Designing a nanobody against a bacterial cyclophilin-like domain-containing protein

The target is a bacterial cyclophilin-like domain-containing protein, or one domain of it: MKADMRIKSDVYSITLNNTKAAKDFAAMMPITLTLEDYAGSEKISDLPSRLDRSDSPAGTDAKKGDIAYYAPWGNIALFYGDARFAHGLVALGKIDEGSKMLSLYGNRFEATFEISE

The starting nanobody, numbered sequentially like the target, is: EVQLVESGGGVVQPGGSLRLSCAASGFTSSNSIMYWYRQAAGIERELIAAIDSNSKGRYVDSVKGRFTISRDNSENTMYLQMNSLRAEDTGLYYCARLENPLSMFADMDDLDSWGQGTLVTVSS

In silico complex, binder last:
Amino acid sequence: MKADMRIKSDVYSITLNNTKAAKDFAAMMPITLTLEDYAGSEKISDLPSRLDRSDSPAGTDAKKGDIAYYAPWGNIALFYGDARFAHGLVALGKIDEGSKMLSLYGNRFEATFEISE
Amino acid sequence: EVQLVESGGGVVQPGGSLRLSCAASGFTSSNSIMYWYRQAAGIERELIAAIDSNSKGRYVDSVKGRFTISRDNSENTMYLQMNSLRAEDTGLYYCARLENPLSMFADMDDLDSWGQGTLVTVSS
């Protein structure tokens, strides 16, 4: 499933996987999230509701460009650096290209997610 | 070596409040995450809250709105203010610490140090 992430005038293409969690995230769109930097490797935002991770592994690692959900806190994470394996981390998909640009928007910014055709 | 000592546990009625403390001593980094876990009888230790070196707190749903995590970096002490306590909050409360984290997302086995725990009992 394809979606767009808009930050200011920039638009990034996103590919979501086929998990229930990814479908739940897609069902929230269009949605605007305020992303905050964490540890210089990921941008995070709380989601308004929990995602169904029943068909996802108990945990995963993450790589640059990955989009994941952290079940214990109920937040989405956009990775522009790698992260080690963590229980409760659920893969949703990836930013197709340009994830390195996330580091250039500052510590706090809005991103609007919208299903693309 | 970092040593962690919890205090402030006790017996309280449902709806009551307690404030837990976790004092850290030894060689601590300026960039750390501190955590509260709890363990009820017969179940695994569960994560309940975390706080980073910038004092930003995060909470699991079961305690969000009732518990407040805070830290005083000048005293190397973390606190957990627990309000509106319920019987299911009964358990042994542990503090834990991760030095120089690369992510807020860390497994229990990756944490650098643990306290001995302080007991909280919520009963009428």

All structures and effects described here are computed from predicted models of the binding interface, and none is measured.

Trial 1 takes the starting nanobody as the template, meaning the best design so far, and makes the mutation M34T. Met34, in CDR1, has no consistent contact with the target. The prediction is essentially unchanged, so the template keeps methionine. Thr34 makes no consistent contact either, which probably explains the indifference.

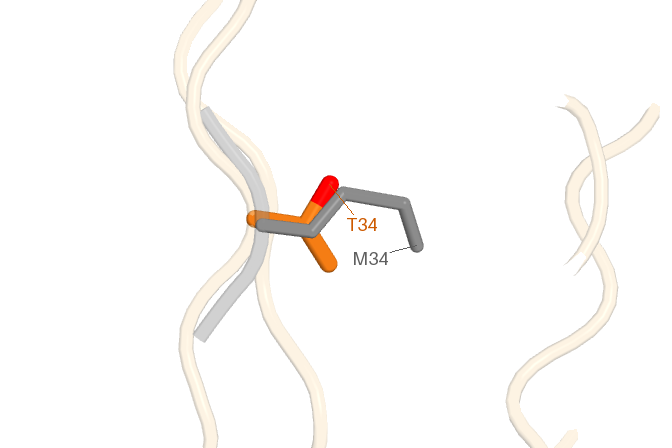
M34T, with the old side chain in gray and the new in orange; target residues, blue in these close-ups, are too distant to appear here. Throughout, dashed lines are the polar contacts of just the one model drawn; only those that persist from model to model count as bonds in the text.

Trial 2 makes D107S in CDR3. Asp107 rests against the target's Ala86 and His87 and hydrogen-bonds to both the backbone and the side chain of that histidine. The result is a predicted loss, and Asp107 stays. The mutant cannot be placed reliably on the target, but a shorter, uncharged serine would plausibly struggle to replace both bonds.

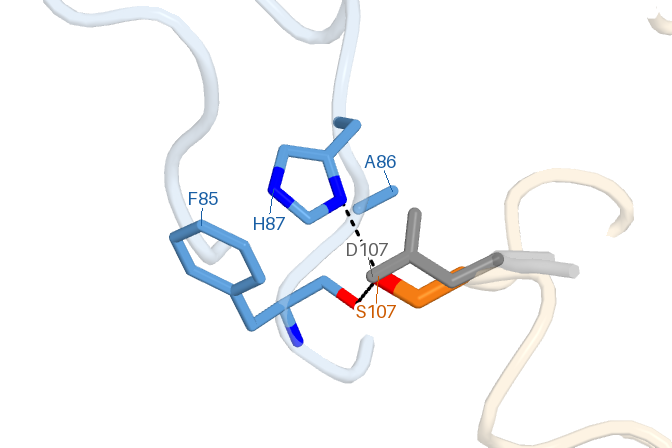
D107S beside the target's Phe85, Ala86 and His87.

Trial 3 tests P101A, at a CDR3 proline that only grazes the target's Tyr38. A predicted gain follows, and this design becomes the template. Ala101 has no lasting target contact, yet CDR2 gains several: Asp52 hydrogen-bonds to the backbone of target Ala39, while Lys56 and the Gly57 backbone engage target Tyr38. Proline restricts backbone shape, so removing it may let the loops settle more favorably.

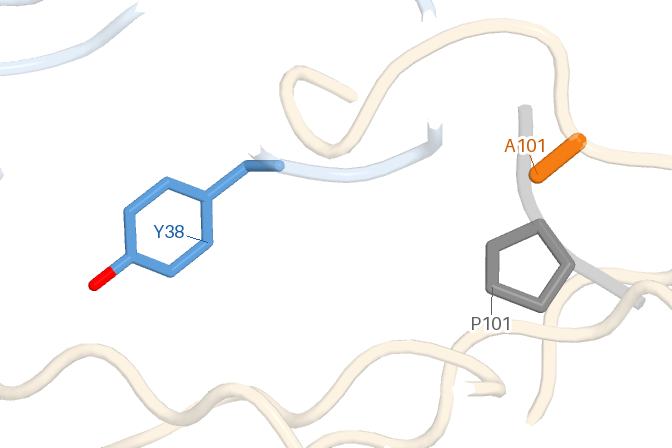
P101A beside the target's Tyr38.

Trial 4 combines D52Y in CDR2 with A106Y and D110E in CDR3. Asp52 bonds to the backbone of target Ala39, Ala106 brushes target Tyr70 and Ala86, and Asp110 brushes target Arg84 and Phe85. Together they give a predicted loss and are dropped. No dependable binding arrangement emerges. Two bulky tyrosines might crowd the interface, though no single mutation can be blamed.

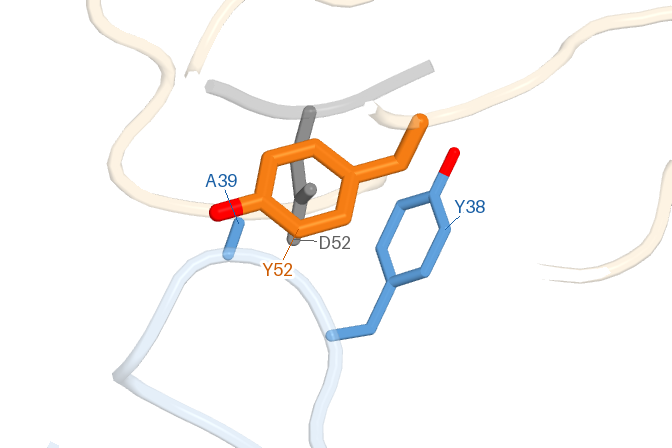
D52Y with the target's Tyr38 and Ala39.

Trial 5 makes K56R and R58K in CDR2 and L102F in CDR3. Lys56 forms a salt bridge with target Glu36, and Arg58 forms one with target Asp46. Both lie against target Tyr38, and Arg58 also meets target Trp73. The Leu102 backbone bonds to target Ser41. The set comes out as a predicted loss, leaving the template as it is. Both bridges and the Ser41 bond survive, and Arg56 adds a bond to the backbone of target Asp37. However, the binder's Asp52 and Gly57 lose their hydrogen bonds and its Lys64 loses a bridge to Asp46, which may outweigh the addition.

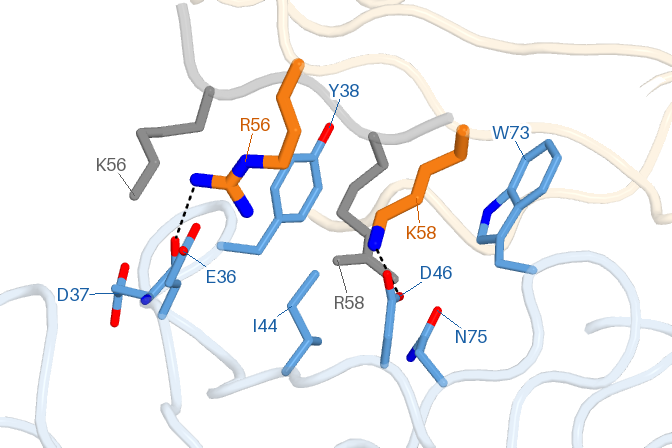
R58K and K56R among target residues including Glu36, Asp37, Tyr38, Asp46 and Trp73.

Trial 6, Y35F, removes the hydroxyl from a CDR1 tyrosine that has no regular contact with the target. This brings a predicted loss and is set aside. The mutant's position on the target is uncertain, and the contacts offer no explanation.

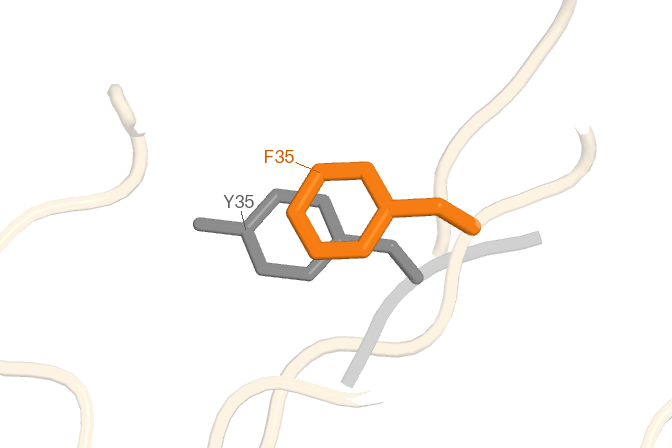
Y35F, with no target residue near enough to draw.

Trial 7 makes I33F, also in CDR1, where Ile33 lightly touches the target's Ala39. The predicted loss is large, so isoleucine remains. The model finds no convincing fit, perhaps because a rigid aromatic ring needs more room than this spot offers.

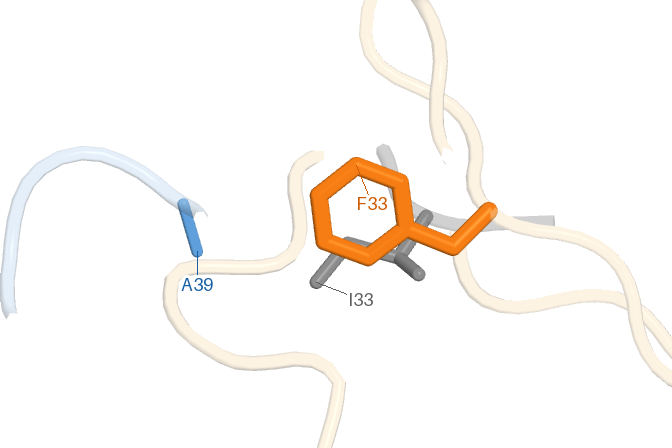
I33F next to the target's Ala39.

Trial 8 brings together K56W, R58K and D110Y. Lys56 contacts target Glu36 and Tyr38, Arg58 contacts target Tyr38, Asp46 and Trp73, and Asp110 skims target Arg84 and Phe85. The combination yields a predicted gain and becomes the template. Trp56 lies against Glu36 in place of the salt bridge, while Lys58 retains Asp46 and Trp73. Tyr110 rests on Arg84 and bonds to the Phe85 backbone, and the binder's Met104 gains a backbone hydrogen bond to Trp73. Closer CDR3 contact may contribute, but the credit belongs to the set.

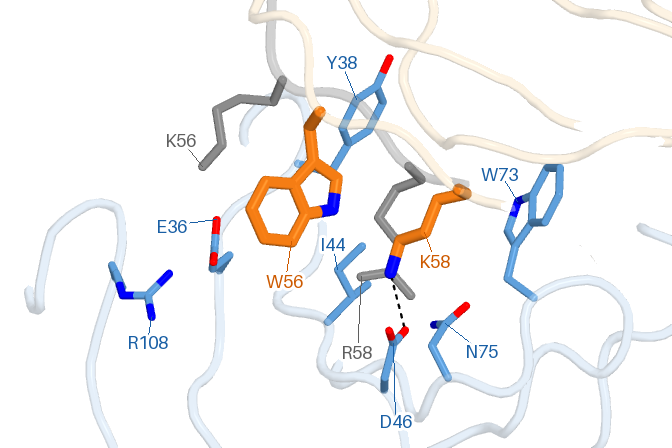
R58K and K56W among target residues including Glu36, Tyr38, Asp46 and Trp73.

Trial 9 tries Y110D alone, replacing the tyrosine that meets the target's Arg84 and Phe85. A large predicted loss results, and the template keeps Tyr110. Asp110 forms a salt bridge with Arg84, but the bond to Phe85 disappears, as does the one from binder Met104 to target Trp73. The binder's Phe105 also shifts away from target Ala83 and Ala86. In this template, the new charge pair apparently cannot make up for the rearrangement of CDR3.

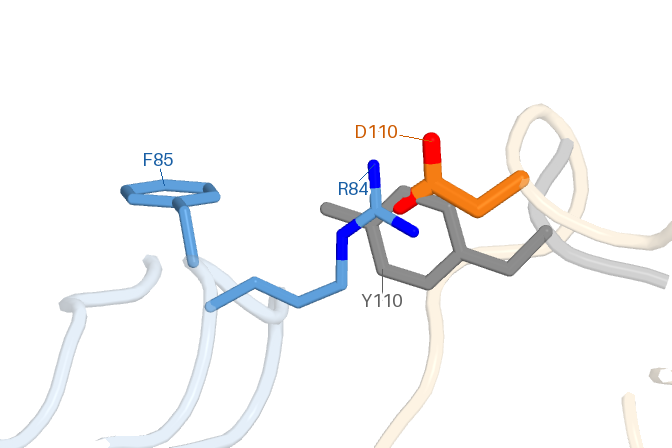
Y110D with the target's Arg84 and Phe85.

Trial 10 makes F105Y in CDR3. Phe105 nestles among the target's Tyr70, Ala83, Ala86 and Leu89. The mutation is rejected with a large predicted loss, and no reliable complex is modelled. The site is mostly nonpolar, so a likely cause is the cost of burying a hydroxyl without a suitable hydrogen-bond partner.

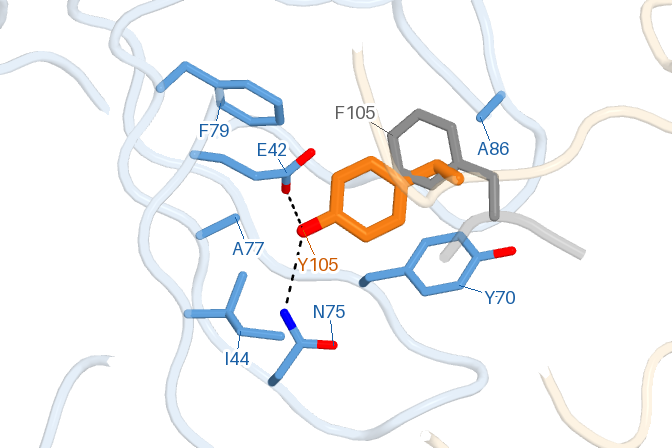
F105Y among target residues including Glu42, Tyr70, Phe79 and Ala86.

Trial 11 changes CDR2 with D52M, S53D and W56K. Asp52 sits against target Tyr38, Ser53 has no consistent partner, and Trp56 leans on target Glu36. The outcome is a predicted gain, and all three enter the template. Met52 covers both Tyr38 and Ala39 of the target, Asp53 remains without a partner, and Lys56 only grazes Tyr38. CDR3 also picks up contacts with target Ser41, Glu42 and Phe79. Flexible, nonpolar methionine plausibly suits a surface made of a ring and a methyl group, although its effect is not isolated.

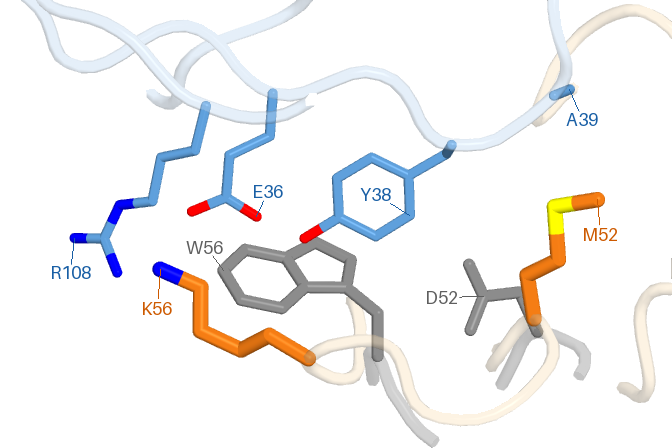
D52M and W56K near the target's Glu36, Tyr38 and Ala39.

Trial 12 tests K58M, L102Y and D107H. Lys58 bridges to target Asp46 and lies along target Tyr38 and Trp73, the Leu102 backbone bonds to target Ser41, and Asp107 holds target Ala86 and His87. The prediction shows a large loss, and none is kept. The new contacts cannot be read with confidence. Methionine cannot form the salt bridge and histidine may not reproduce the aspartate's bonds, so two polar anchors could be failing at once.

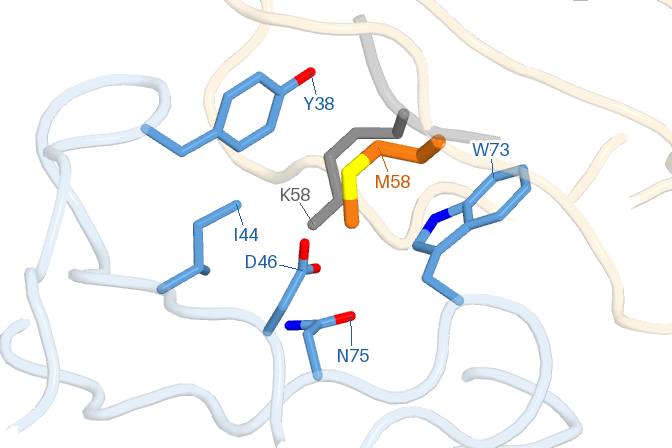
K58M near the target's Tyr38, Asp46 and Trp73.

Trial 13 places A101S, L102G and Y110D in CDR3. Ala101 just reaches target Ala39, Leu102 bonds through its backbone to target Ser41, and Tyr110 engages target Arg84 and Phe85. With a predicted loss, the template is unchanged. Ser101 and Gly102 preserve the earlier contacts, whereas Asp110 touches only Arg84, and the binder's Ser103 and Met104 lose bonds to target Ser41 and Trp73, respectively. Those missing contacts, or extra flexibility from glycine, could be responsible.

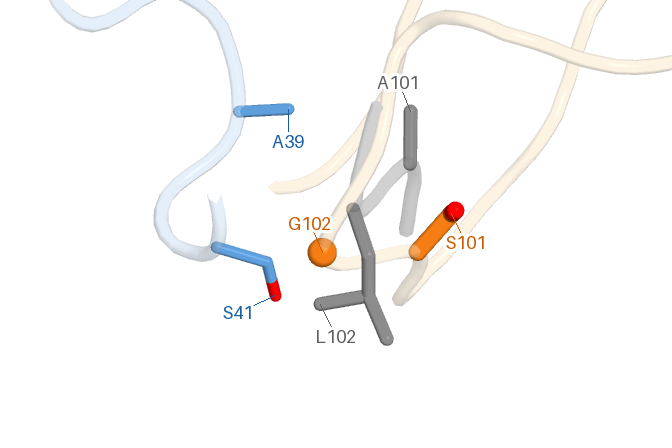
L102G and A101S beside the target's Ala39 and Ser41.

Trial 14 combines L102K, F105Y and D107S. Leu102 bonds to target Ser41, Phe105 sits among target Tyr70, Phe79, Ala83, Ala86 and Leu89, and Asp107 bonds to target His87. This design suffers a large predicted loss and is discarded. Its placement is unresolved, but F105Y and D107S each gave a loss alone, so the result need not reflect on Lys102.

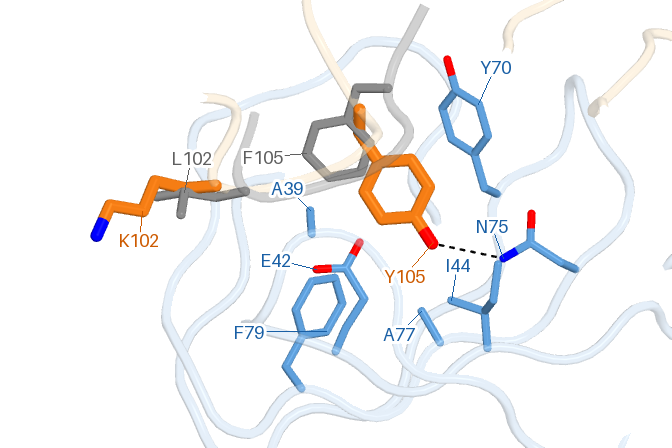
F105Y and L102K among target residues including Ala39, Glu42, Tyr70 and Phe79.

Trial 15 makes A50G and S55R in CDR2, along with L102D. Ala50 touches target Trp73, Ser55 touches target Tyr38, and Leu102 has its backbone bonds to target Ser41. The three amount to a predicted loss and are not carried forward. Arg55 keeps Tyr38 and adds a bond to the backbone of target Asp37, but Gly50 makes only glancing contact. Asp102 retains just part of the bonding to Ser41, and binder Met104 loses its bond to target Glu42. Losing the alanine's methyl group and loosening the CDR3 backbone may both matter.

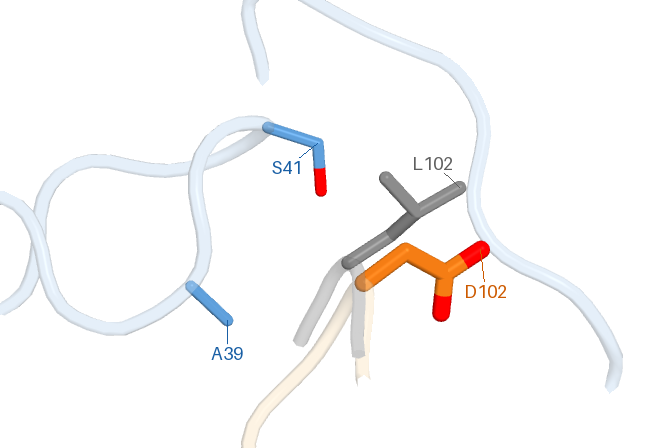
L102D beside the target's Ala39 and Ser41.

Trial 16 joins M34T, Y35F and Y110D. Neither CDR1 residue has a stable target contact, while Tyr110 lies against target Arg84 and Phe85 and bonds to the latter's backbone. The result is a predicted gain, making this the template. Thr34 and Phe35 still lack target partners, Asp110 forms a salt bridge with Arg84, and binder Asp107 settles against target His87. Tried singly on earlier templates, these mutations gave no change, a loss and a large loss. The contacts do not explain the reversal, since the same bridge formed in trial 9. The effects seem to depend on the surrounding sequence.

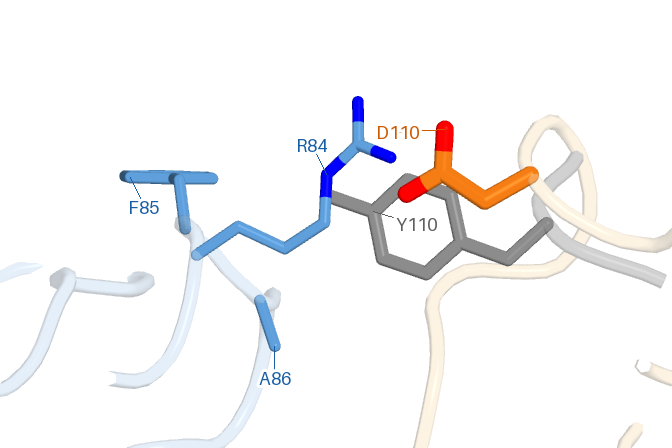
Y110D with the target's Arg84, Phe85 and Ala86.

Trial 17 tries F35L, L102I and S103R. Phe35 has no regular target partner, the Leu102 backbone bonds to target Ser41, and Ser103 hydrogen-bonds to target Glu42. A large loss is predicted, so the template stands. No trustworthy arrangement emerges. Arginine could in principle pair with Glu42, but it may be too long for the serine's place, and the other mutations may share the blame.

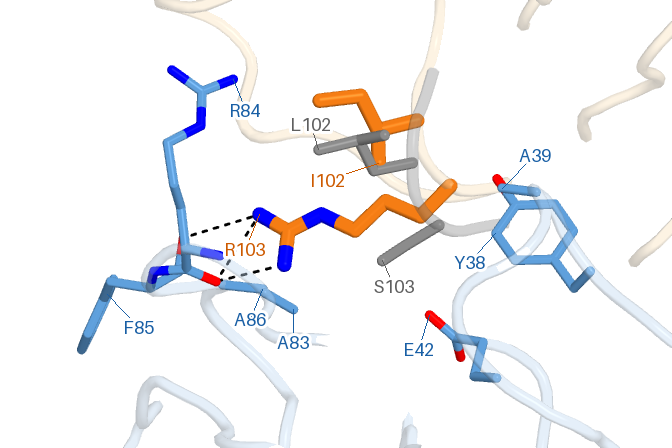
S103R and L102I among target residues including Tyr38, Ala39, Glu42 and Arg84.

Trial 18 makes A101L, L102Y and F105R. Ala101 brushes target Ala39, Leu102 bonds to target Ser41, and Phe105 is surrounded by target Tyr70, Phe79, Ala86 and Leu89. The predicted loss is large, and the mutations are dropped. The complex is too uncertain to interpret, though putting a charge into the phenylalanine's nonpolar site is a plausible cause.

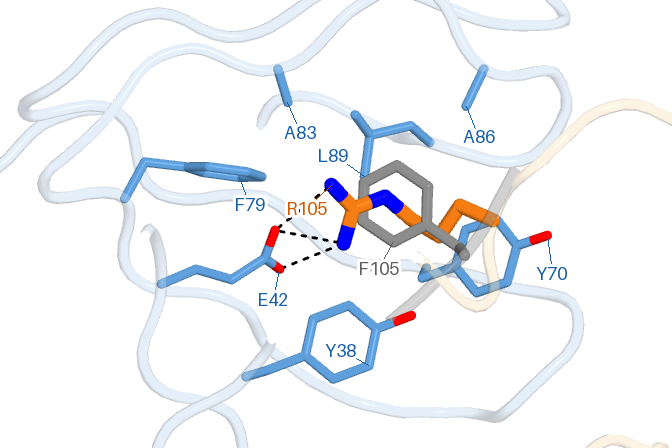
F105R among target residues including Tyr70, Phe79, Ala86 and Leu89.

The best design overall comes from trial 16, with a large predicted gain over the start and an interface modelled with moderate confidence. It carries M34T, Y35F, D52M, S53D, R58K and P101A, while positions 56 and 110 have returned to their original residues.

Its sequence is: EVQLVESGGGVVQPGGSLRLSCAASGFTSSNSITFWYRQAAGIERELIAAIMDNSKGKYVDSVKGRFTISRDNSENTMYLQMNSLRAEDTGLYYCARLENALSMFADMDDLDSWGQGTLVTVSS

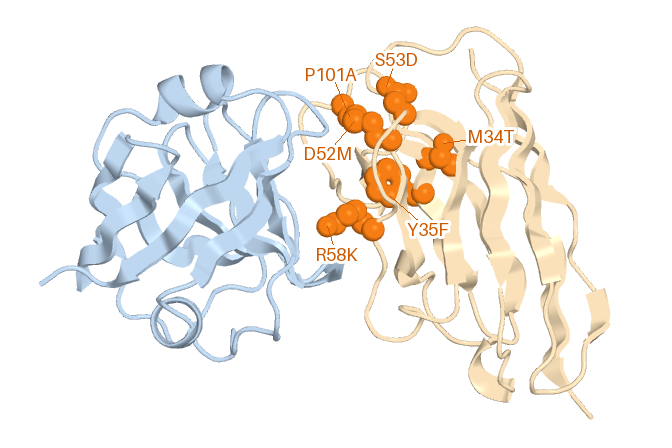
The final complex, with the target in pale blue, the binder in pale orange and side chains that differ from the start as orange spheres.

Against this target, the predictions favor a CDR3 that combines nonpolar packing with well-placed hydrogen bonds. That means phenylalanine at 105 for the target's Tyr70, Phe79, Ala86 and Leu89, and aspartate at 107 for its His87. The binder's Leu102, Ser103 and Met104 bond to target Ser41, Glu42 and Trp73, mostly through backbone atoms, and alanine is preferred to proline just before them at 101. Position 110 can meet target Arg84 with tyrosine or aspartate, depending on the rest of the sequence.

Outside CDR3, the favored design covers target Trp73 with the nonpolar Leu47, Ala50 and Val60, and target Tyr38 with Met52 and Ser55. It sets a positive side chain at 58 against target Asp46, and the framework's Asp61 against target Arg50. These features rest on modelled contacts and grouped mutations, so their individual worth is less certain.

The predictions argue against a hydroxyl or a charge at 105, replacing Asp107, and a bulky ring at 33. Every set that changes Leu102 also gives a predicted loss, though that position is never tested alone. Extra salt bridges or hydrogen bonds do not guarantee a predicted gain, so each mutation is best judged in the template that will carry it.